Nanobody side chains against a mixed, charged and greasy face of a bacterial tetrahydropterin synthase

Some protein surfaces offer a binder one large greasy pocket. This one offers oily patches interrupted by charges of both signs, so a side chain that suits one spot may be wrong a few ångströms away. The target is 6-carboxy-5,6,7,8-tetrahydropterin synthase from an Acidobacteriota bacterium, and the binder is a nanobody, a single antibody domain that makes contact through three loops, CDR1 to CDR3. No binding was measured here: the structures and the outcomes below are all computed by a structure prediction model.

Target sequence: MRFTICSSFLATHRIRIDVDGTLEPMHAHNWRIGAFLTVPENNMGAVSEAEAFLSEWVSRYDGNCLNDVAPFDAINPTAEEVARALADEITDSVPKATVECIEVGEAAGFSAIYWPEAK

Starting nanobody sequence: QVQLQESGGGLVQAGGSLRLSCAASGSSLSDYVAGWYRQAPGKQRELVAHSFPGGFTSYADSVKGRFTISRDNAKNTVYLQMNSLKPEDTAVYYCNAERLFVFRPSEDYWGQGTQVTVSS

In silico complex, binder last:
């Protein structure tokens, strides 16, 4: 059964963008998250687990600077890296759910899509 | 913006094999969920198989173990290898490329279909 769950959070971030290590200025966004999932047919428990996980995950970053909260204190917090981190954590924490992709929007009309690799 | 062209359909005896091809143009399939669907006369179109950009695949229960979906990125082509064909596999087979979004318009492209007929 294919399923989509959504959430959002308000957070700032800075990106390292060049060979000399120069950082962009701090930016604030309303980060929008769409998770496209597959669960076993009739497994509404897995859906509820995924929703609860996404809510908790978002709460870690809401109102914060991404660069100050793991894993983005070590990883450049781009939309793609945010999507990858979430995909990995859903896979680990909600094993009955398969992540098809994660959509991350940080600006109107723009979003990044991350497609997890099959093991 | 994606055009899809199916080929490889035809008439085959039960127990036989066919390989369907779906050549894409306009954009790379690397960012799309590729799918094969089929529609028998008087029935709704049904999913046969999906191939996801990351390499995940899924199959309808009725074809598991008999059909294999695959991609060739260099040829921008998706395949459906159909083995151990049964008369109930008789249908028009459609190639699909989709990219679903929540925060912008989703994309959905279809080929014109290729007939597969399995005789008993």
């Amino acid at each position: 059964m294919r399923f989509t769950i959504c959430s959002s959070f308000l957070a700032t971030h800075r990106i390292r963008i060049d060979v000399d290590g120069t950082l962009e200025p701090m930016h604030a966004h309303n980060w929008r998250i769409g998770a496209f999932l597959t669960v076993p047919e009739n497994n509404m428990g897995a859906v509820s687990e995924a929703e609860a996980f996404l809510s908790e995950w978002v709460s870690r970053y809401d109102g914060n600077c991404l660069n100050d909260v793991a894993p983005f204190d070590a990883i450049n917090p781009t939309a793609e890296e945010v999507a990858r981190a979430l995909a990995d954590e859903i896979t680990d924490s909600v094993p009955k759910a398969t992540v098809e992709c994660i959509e991350v929007g940080e600006a109107a009309g723009f979003s990044a899509i991350y497609w997890p690799e099959a093991k | 913006q994606v055009q899809l062209q199916e080929s490889g359909g035809g008439l085959v005896q039960a127990g036989g094999s066919l390989r369907l091809s779906c050549a894409a143009s306009g954009s790379s399939l690397s960012d799309y969920v590729a799918g094969w669907y089929r529609q028998a006369p008087g029935k709704q179109r049904e999913l046969v198989a999906h191939s996801f950009p990351g390499g995940f695949t899924s199959y309808a229960d009725s074809v598991k173990g008999r059909f294999t979906i695959s991609r060739d990125n260099a040829k921008n082509t998706v395949y459906l290898q159909m083995n151990s064909l049964k008369p109930e596999d008789t249908a028009v087979y459609y190639c699909n490329a989709e990219r679903l979004f929540v925060f912008r318009p989703s994309e959905d492209y279809w080929g014109q279909g290729t007939q597969v007929t399995v005789s008993s």

Residues are numbered sequentially along each chain, not by an antibody scheme. The target site combines strand residues, including R2, R32, F36, E100 and E103, with a loop running from W115 to A118. In the starting model, the nanobody's CDR1 and CDR2 covered that loop, with V33 and P53 against W115 and F56 across P116, E117 and A118. Its CDR3 lay over the strands, where E98 formed a salt bridge with target R2, while L100, F101, V102 and F103 supplied nonpolar surface. Each mutant below is compared with the parent sequence, meaning the best design at that point.

1. For this binder, G54N/V102K/F103L/R104K was predicted to hinder binding, so the parent sequence stayed in place. In the parent, G54 paired backbone to backbone with target A118, V102 packed against C6 and F36, and F103 covered R32, I33, G34 and E103. R104 made only marginal contact. The model gave no dependable placement for the mutant. One plausible problem is V102K, which puts a charge where a nonpolar side chain had met F36, but the four substitutions were not separated.

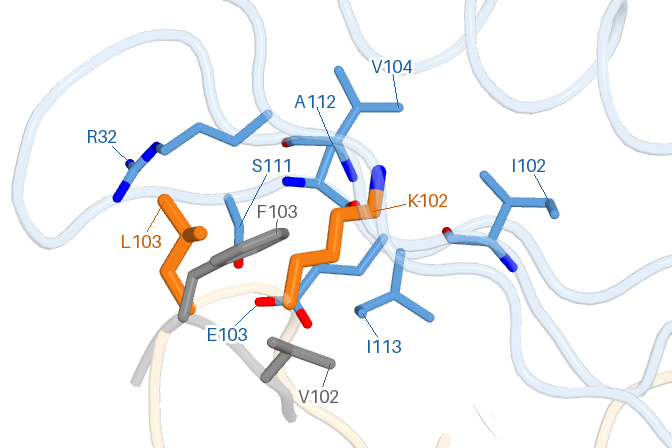
Close-up of V102K and F103L laid onto the earlier design's pose, with the old side chains gray, the new ones orange and target residues including R32, E103 and I113 blue. Here and below, any dashes link polar atoms that lie close in one sampled model; only those that persist from model to model count as bonds in the text.

2. The complex between the target and the L100P mutant was predicted to bind more tightly than the parent sequence. L100, in CDR3, had packed on target F36; P100 kept that contact and added W115. As the only change, the substitution earns the credit. Proline's ring restricts the backbone, which may help hold the loop in a suitable shape. L100P was carried forward.

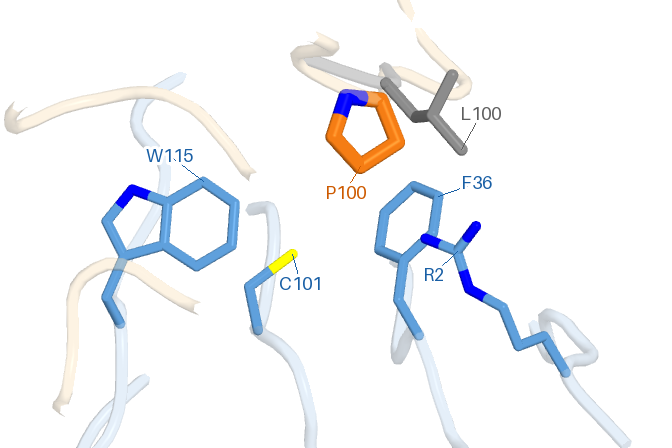
Close-up of L100P beside target residues F36 and W115, with R2 and C101 also drawn.

3. With D31G/V33I/F56R/P100L, predicted binding weakened greatly, and none of the four was kept. V33 had packed on target W115, F56 on P116, E117 and A118, and P100 on F36 and W115, while D31 only grazed W115. The mutant's interface could not be modelled reliably. P100L undid the substitution just adopted, which may have contributed, but the result cannot be pinned on any one change.

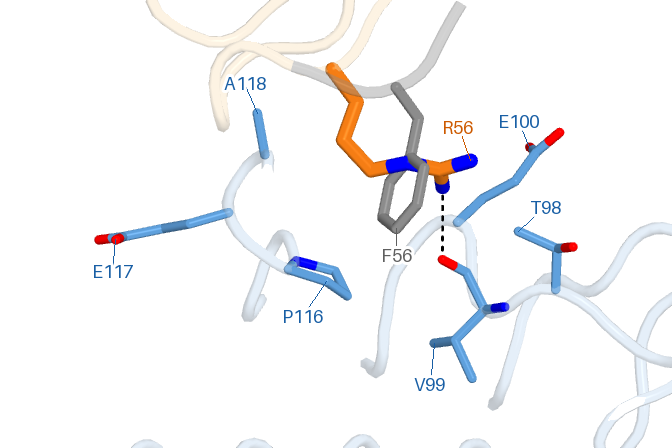
Close-up of F56R near target residues V99, E100, P116, E117 and A118.

4. R99F/F103R was likely, relative to the parent sequence, strongly detrimental to binding the target, according to the model. R99 had no lasting target contact. F103 packed on R32, I33, G34 and E103, and its backbone hydrogen-bonded to E103. Arginine at 103 would bring a positive charge towards target R32, a likely source of repulsion, though R99F changed at the same time. The parent sequence was retained.

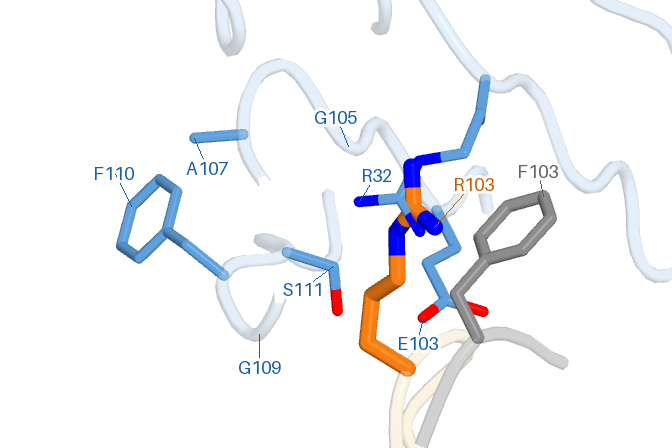
Close-up of F103R laid onto the earlier design's pose, with target residues including R32, E103 and S111.

5. The binder with G54N was expected to bind the target far less avidly than the parent sequence. Here the substitution stood alone, so the predicted loss belongs to it. G54 sits in CDR2, where its backbone hydrogen-bonded to the backbone of target A118. Glycine has no side chain, and the added bulk of asparagine may disturb that close approach. No trustworthy pose emerged to test the idea, and G54 was kept.

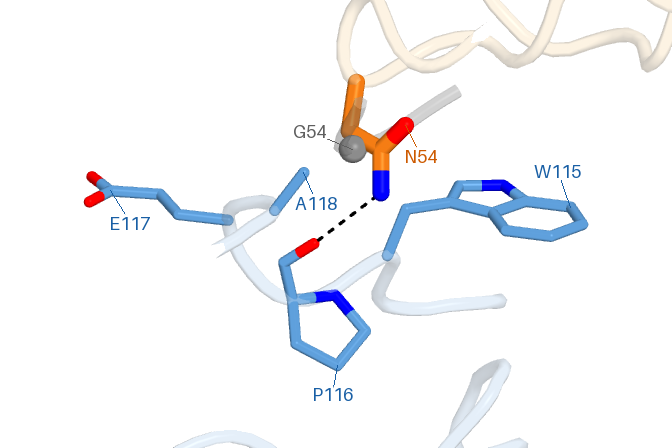
Close-up of G54N near target residues W115, P116, E117 and A118.

6. E98A/F103S severely weakened predicted binding to the target, and both changes were dropped. E98 had formed a salt bridge with target R2, and F103 had covered R32, I33, G34 and E103. Alanine has no charge to offer R2, and serine is far smaller than phenylalanine, so both substitutions plausibly gave something up. Their separate shares are unknown.

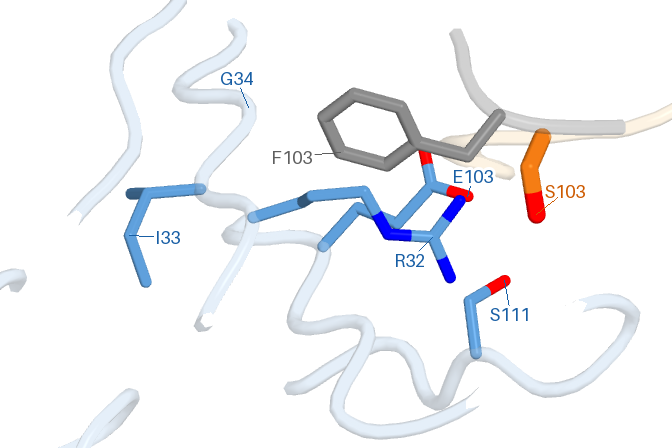
Close-up of F103S laid onto the earlier design's pose, with target residues R32, I33, G34, E103 and S111.

7. For this binder, F56R/F101S was predicted to help binding, and the pair was carried forward. F56 had packed on P116, E117 and A118. R56 kept those contacts, and its side chain also hydrogen-bonded to the backbone of V99, E100 and P116. F101 had packed on E103 and I113; S101 instead hydrogen-bonded to E103. Nearby, F103 moved off I33 and G34 and onto V104 and G105, losing its backbone hydrogen bond to E103. The new polar contacts may outweigh those losses, but the two substitutions were not tested apart.

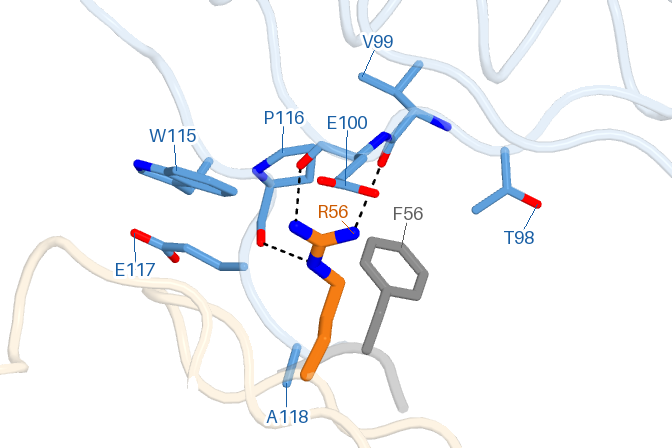
Close-up of F56R near target residues V99, E100, P116, E117 and A118.

8. The complex between the target and the D31S/R56I/P100E/S101T mutant was predicted to bind much less tightly than the parent sequence, which therefore stood. R56 had supplied the side-chain hydrogen bonds to the target backbone, P100 had packed on F36 and W115, and S101 had hydrogen-bonded to E103. D31 had little contact to lose. Isoleucine cannot make arginine's hydrogen bonds, a likely cost, but the model found no convincing arrangement and the group cannot be untangled.

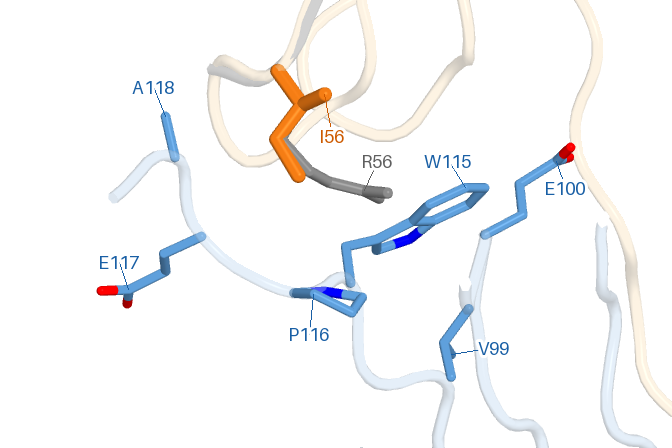
Close-up of R56I laid onto the earlier design's pose, with target residues including E100, W115, P116 and E117.

9. With D31F/F52Y/R56Y/E98D, predicted binding weakened greatly, and the parent sequence was kept. This time the contacts could be read. Y52 still packed on target E100 and added W115. Y56 still lay across P116, E117 and A118, but without R56's hydrogen bonds to the target backbone. D98 only brushed R2, where E98 had made a salt bridge, and F31 gained nothing firm. The lost polar contacts probably mattered more than the extra packing, although no single change can be blamed.

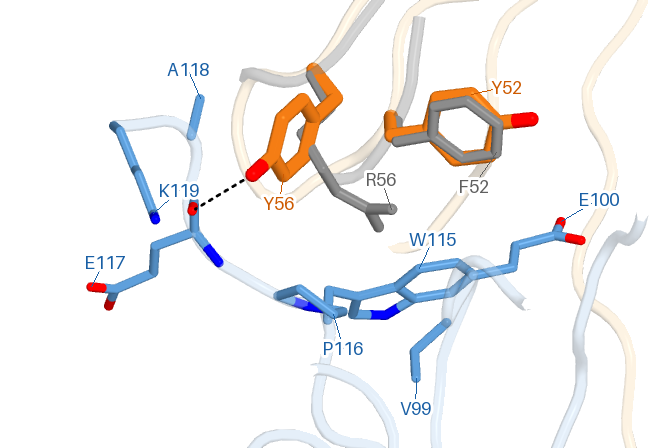
Close-up of F52Y and R56Y near target residues including E100, W115, P116 and E117.

10. V33W was likely, relative to the parent sequence, strongly detrimental to binding the target, again as a prediction. V33 had packed on W115; W33 packed on both W115 and R2. The contact list alone therefore does not explain the loss, which belongs to this single substitution. Tryptophan is much larger than valine, and crowding is one possibility. V33 remained.

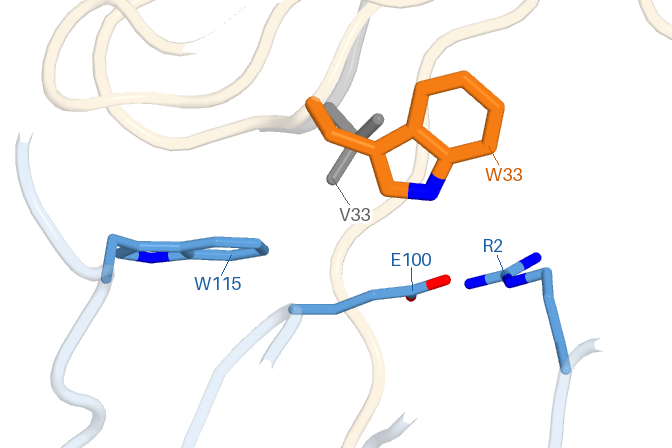
Close-up of V33W near target residues R2, E100 and W115.

11. The binder with G54T/R56L was expected to bind the target far less avidly than the parent sequence, so neither change was adopted. G54 had paired with the backbone of A118, while R56 had reached the backbone of V99, E100 and P116. Leucine keeps some nonpolar surface but cannot form arginine's hydrogen bonds, which may be part of the loss. Threonine also added bulk at 54, and the two effects remain entangled.

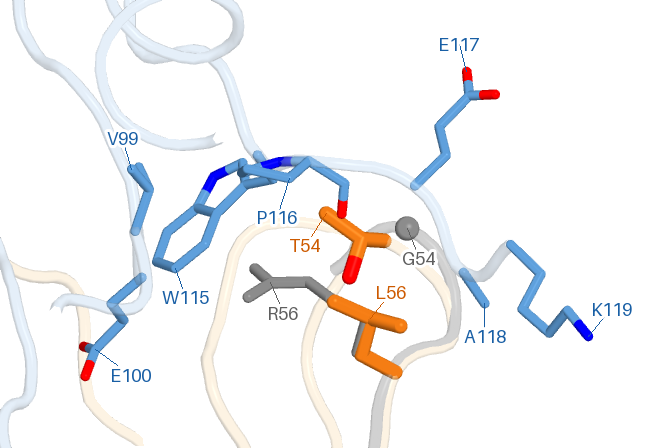
Close-up of G54T and R56L laid onto the earlier design's pose, with target residues including V99, E100, P116 and A118.

12. D31R/V33P/G54N/F103M severely weakened predicted binding to the target, and the parent sequence survived unchanged. Before the change, V33 packed on W115, G54 paired with A118, and F103 covered R32, E103, V104, G105 and S111. D31 was peripheral. G54N had already been predicted harmful by itself, so it may well have contributed here; the model's uncertain pose says little about the other three.

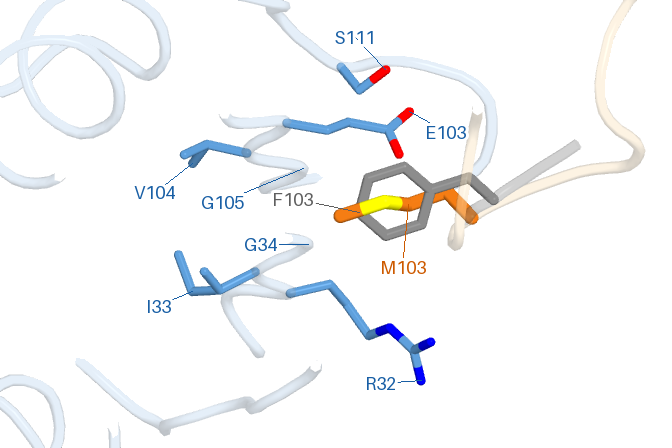
Close-up of F103M near target residues including R32, E103, V104, G105 and S111.

13. For this binder, V33L/F103R was predicted to hinder binding greatly, and both substitutions were discarded. V33 had packed on W115, and F103 had spread over R32, E103, V104, G105 and S111. Arginine at 103 again placed a positive charge close to target R32, so repulsion is a reasonable suspicion. The part played by leucine at 33 is unresolved.

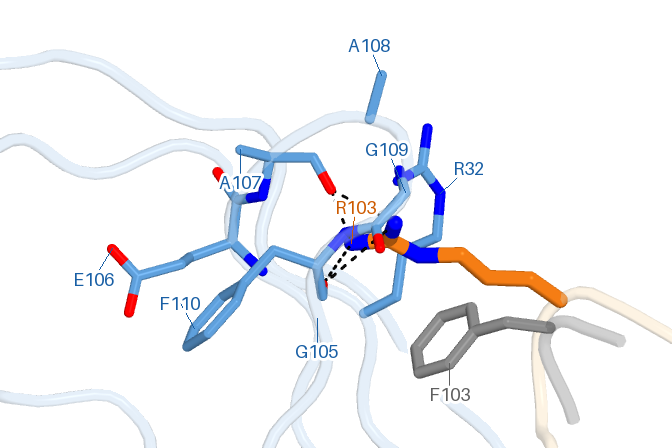
Close-up of F103R near target residues including R32, G105, E106 and F110.

14. The complex between the target and the F52T/G54L/G55L/R56S mutant was predicted to bind much less tightly than the parent sequence, so CDR2 was left alone. F52 had packed on E100, G54 had bonded with A118's backbone, G55 had lain at the edge of A118, and R56 had both hydrogen bonds and packing. Serine is too short to replace arginine's reach, a probable cost among several simultaneous changes.

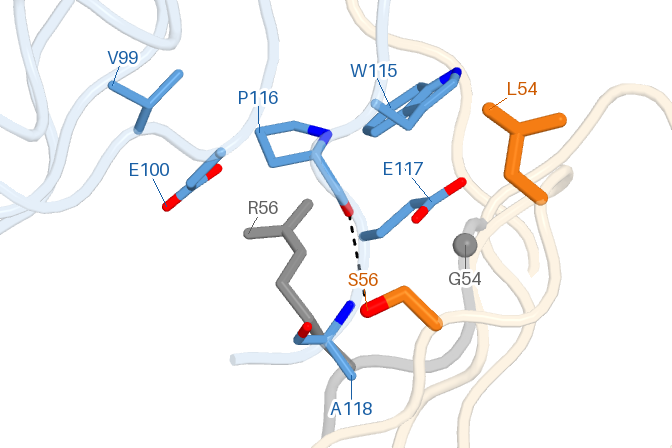
Close-up of G54L and R56S near target residues including V99, E100, W115 and P116.

15. With Y32K/V33I/A34M/S58T, predicted binding improved, and all four substitutions were carried forward. I33 packed on target W115 just as V33 had. Positions 32, 34 and 58 had no lasting target contact before or after. The one recorded gain was elsewhere, where H50 packed on R2. That is a thin explanation for the improvement, and the contacts do not show which substitution was responsible.

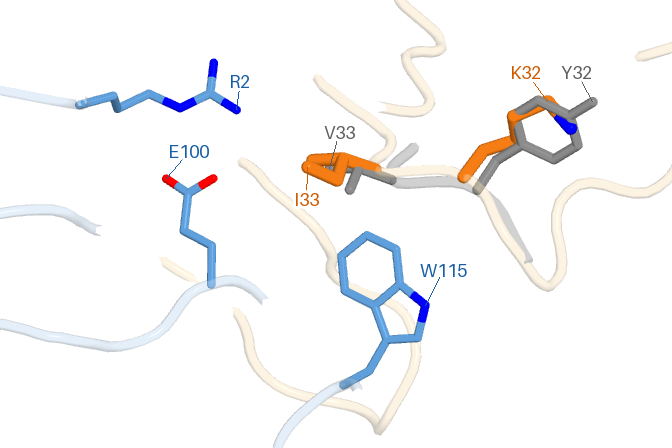
Close-up of Y32K and V33I near target residues R2, E100 and W115.

16. F52R/R99P/P100M/F103H was likely, relative to the parent sequence, strongly detrimental to binding the target, by the model's estimate. F52 had packed on E100 and W115, P100 on F36 and W115, and F103 on R32, E103, V104, G105 and S111; R99 was marginal beside I113. Histidine is aromatic but smaller and more polar than phenylalanine, so it may cover that patch less well. The four effects were not separated, and the parent sequence stayed.

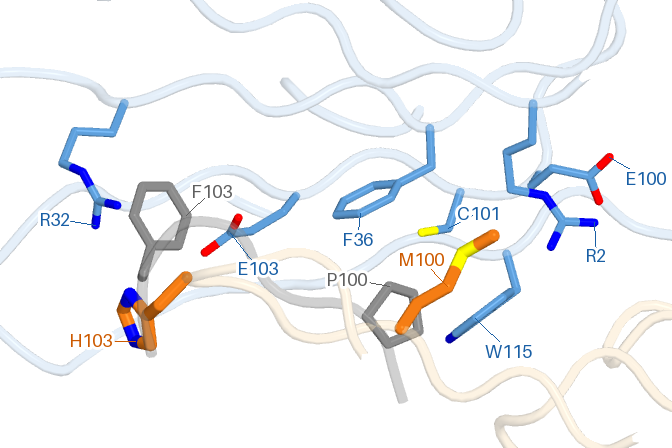
Close-up of P100M and F103H near target residues including R32, F36, E103 and W115.

17. The binder with I33E/P53W was expected to bind the target far less avidly than the parent sequence, and both changes were rejected. I33 and P53 had each packed on target W115. Glutamate would bring a negative charge to that nonpolar contact, a plausible penalty, while tryptophan is much bulkier than proline. Without a credible pose, their contributions cannot be divided.

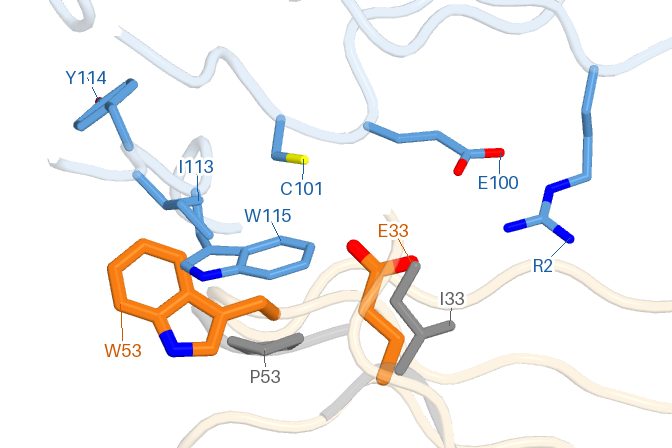
Close-up of I33E and P53W laid onto the earlier design's pose, with target residues including R2, E100 and W115.

18. P100W/V102L severely weakened predicted binding to the target, so neither was carried forward. W100 kept F36 and W115 and added R2 and E100. L102 kept its backbone hydrogen bond to E103 but exchanged C6 for T4. R56 gained a salt bridge with E100 while losing its hydrogen bonds to the backbone of V99 and E100, and H50 left R2. The larger side chains may have shifted the surrounding contacts unfavourably, though the pair hides which mattered more.

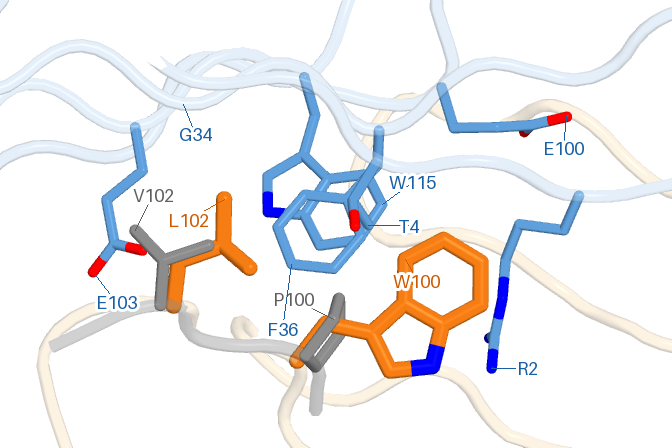
Close-up of P100W and V102L near target residues including R2, F36, E100 and W115.

The overall best was the mutant from trial 15, which combined L100P, F56R/F101S and Y32K/V33I/A34M/S58T. It was predicted to bind far better than the starting nanobody, with moderate confidence in its modelled interface.

Final nanobody sequence: QVQLQESGGGLVQAGGSLRLSCAASGSSLSDKIMGWYRQAPGKQRELVAHSFPGGRTTYADSVKGRFTISRDNAKNTVYLQMNSLKPEDTAVYYCNAERPSVFRPSEDYWGQGTQVTVSS

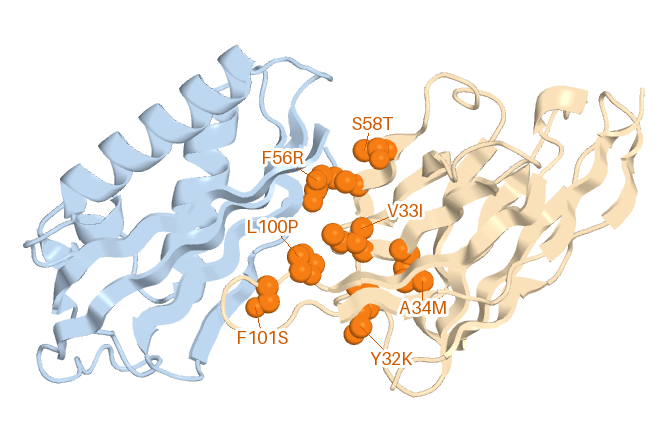
The whole final complex, with the target pale blue, the nanobody pale orange and the side chains that differ from the start shown as orange spheres.

What does this target want from a binder? The predictions favor glycine at nanobody position 54, next to target A118: asparagine alone was costly, and threonine and leucine appeared only in losing groups. They also favor proline at 100, against F36 and W115. Its arrival helped by itself, while leucine, glutamate, methionine and tryptophan all accompanied losses.

At 56, a long side chain that can both pack on the 116–118 loop and hydrogen-bond to the target backbone looks best. Arginine succeeded alongside F101S but failed in an earlier group, so its surroundings matter. Serine at 101, facing E103, arrived in that same successful pair and shares its uncertainty.

Position 33 calls for a modest nonpolar side chain against W115. Valine and isoleucine both served, though isoleucine also appeared in a losing group; tryptophan alone was harmful, and glutamate is a doubtful choice. At 103, a large, nonpolar aromatic seems suited to the patch around R32 and E103, since every replacement for phenylalanine came in a losing group. The same cautious case supports valine at 102, near F36, and glutamate at 98, where its charge can meet R2.

More contact was not a reliable guide: tryptophan at 33 touched more of the target and was still predicted to bind worse. The predictions favor keeping side chains modest around W115, matching charge at R2, and avoiding added positive charge beside R32.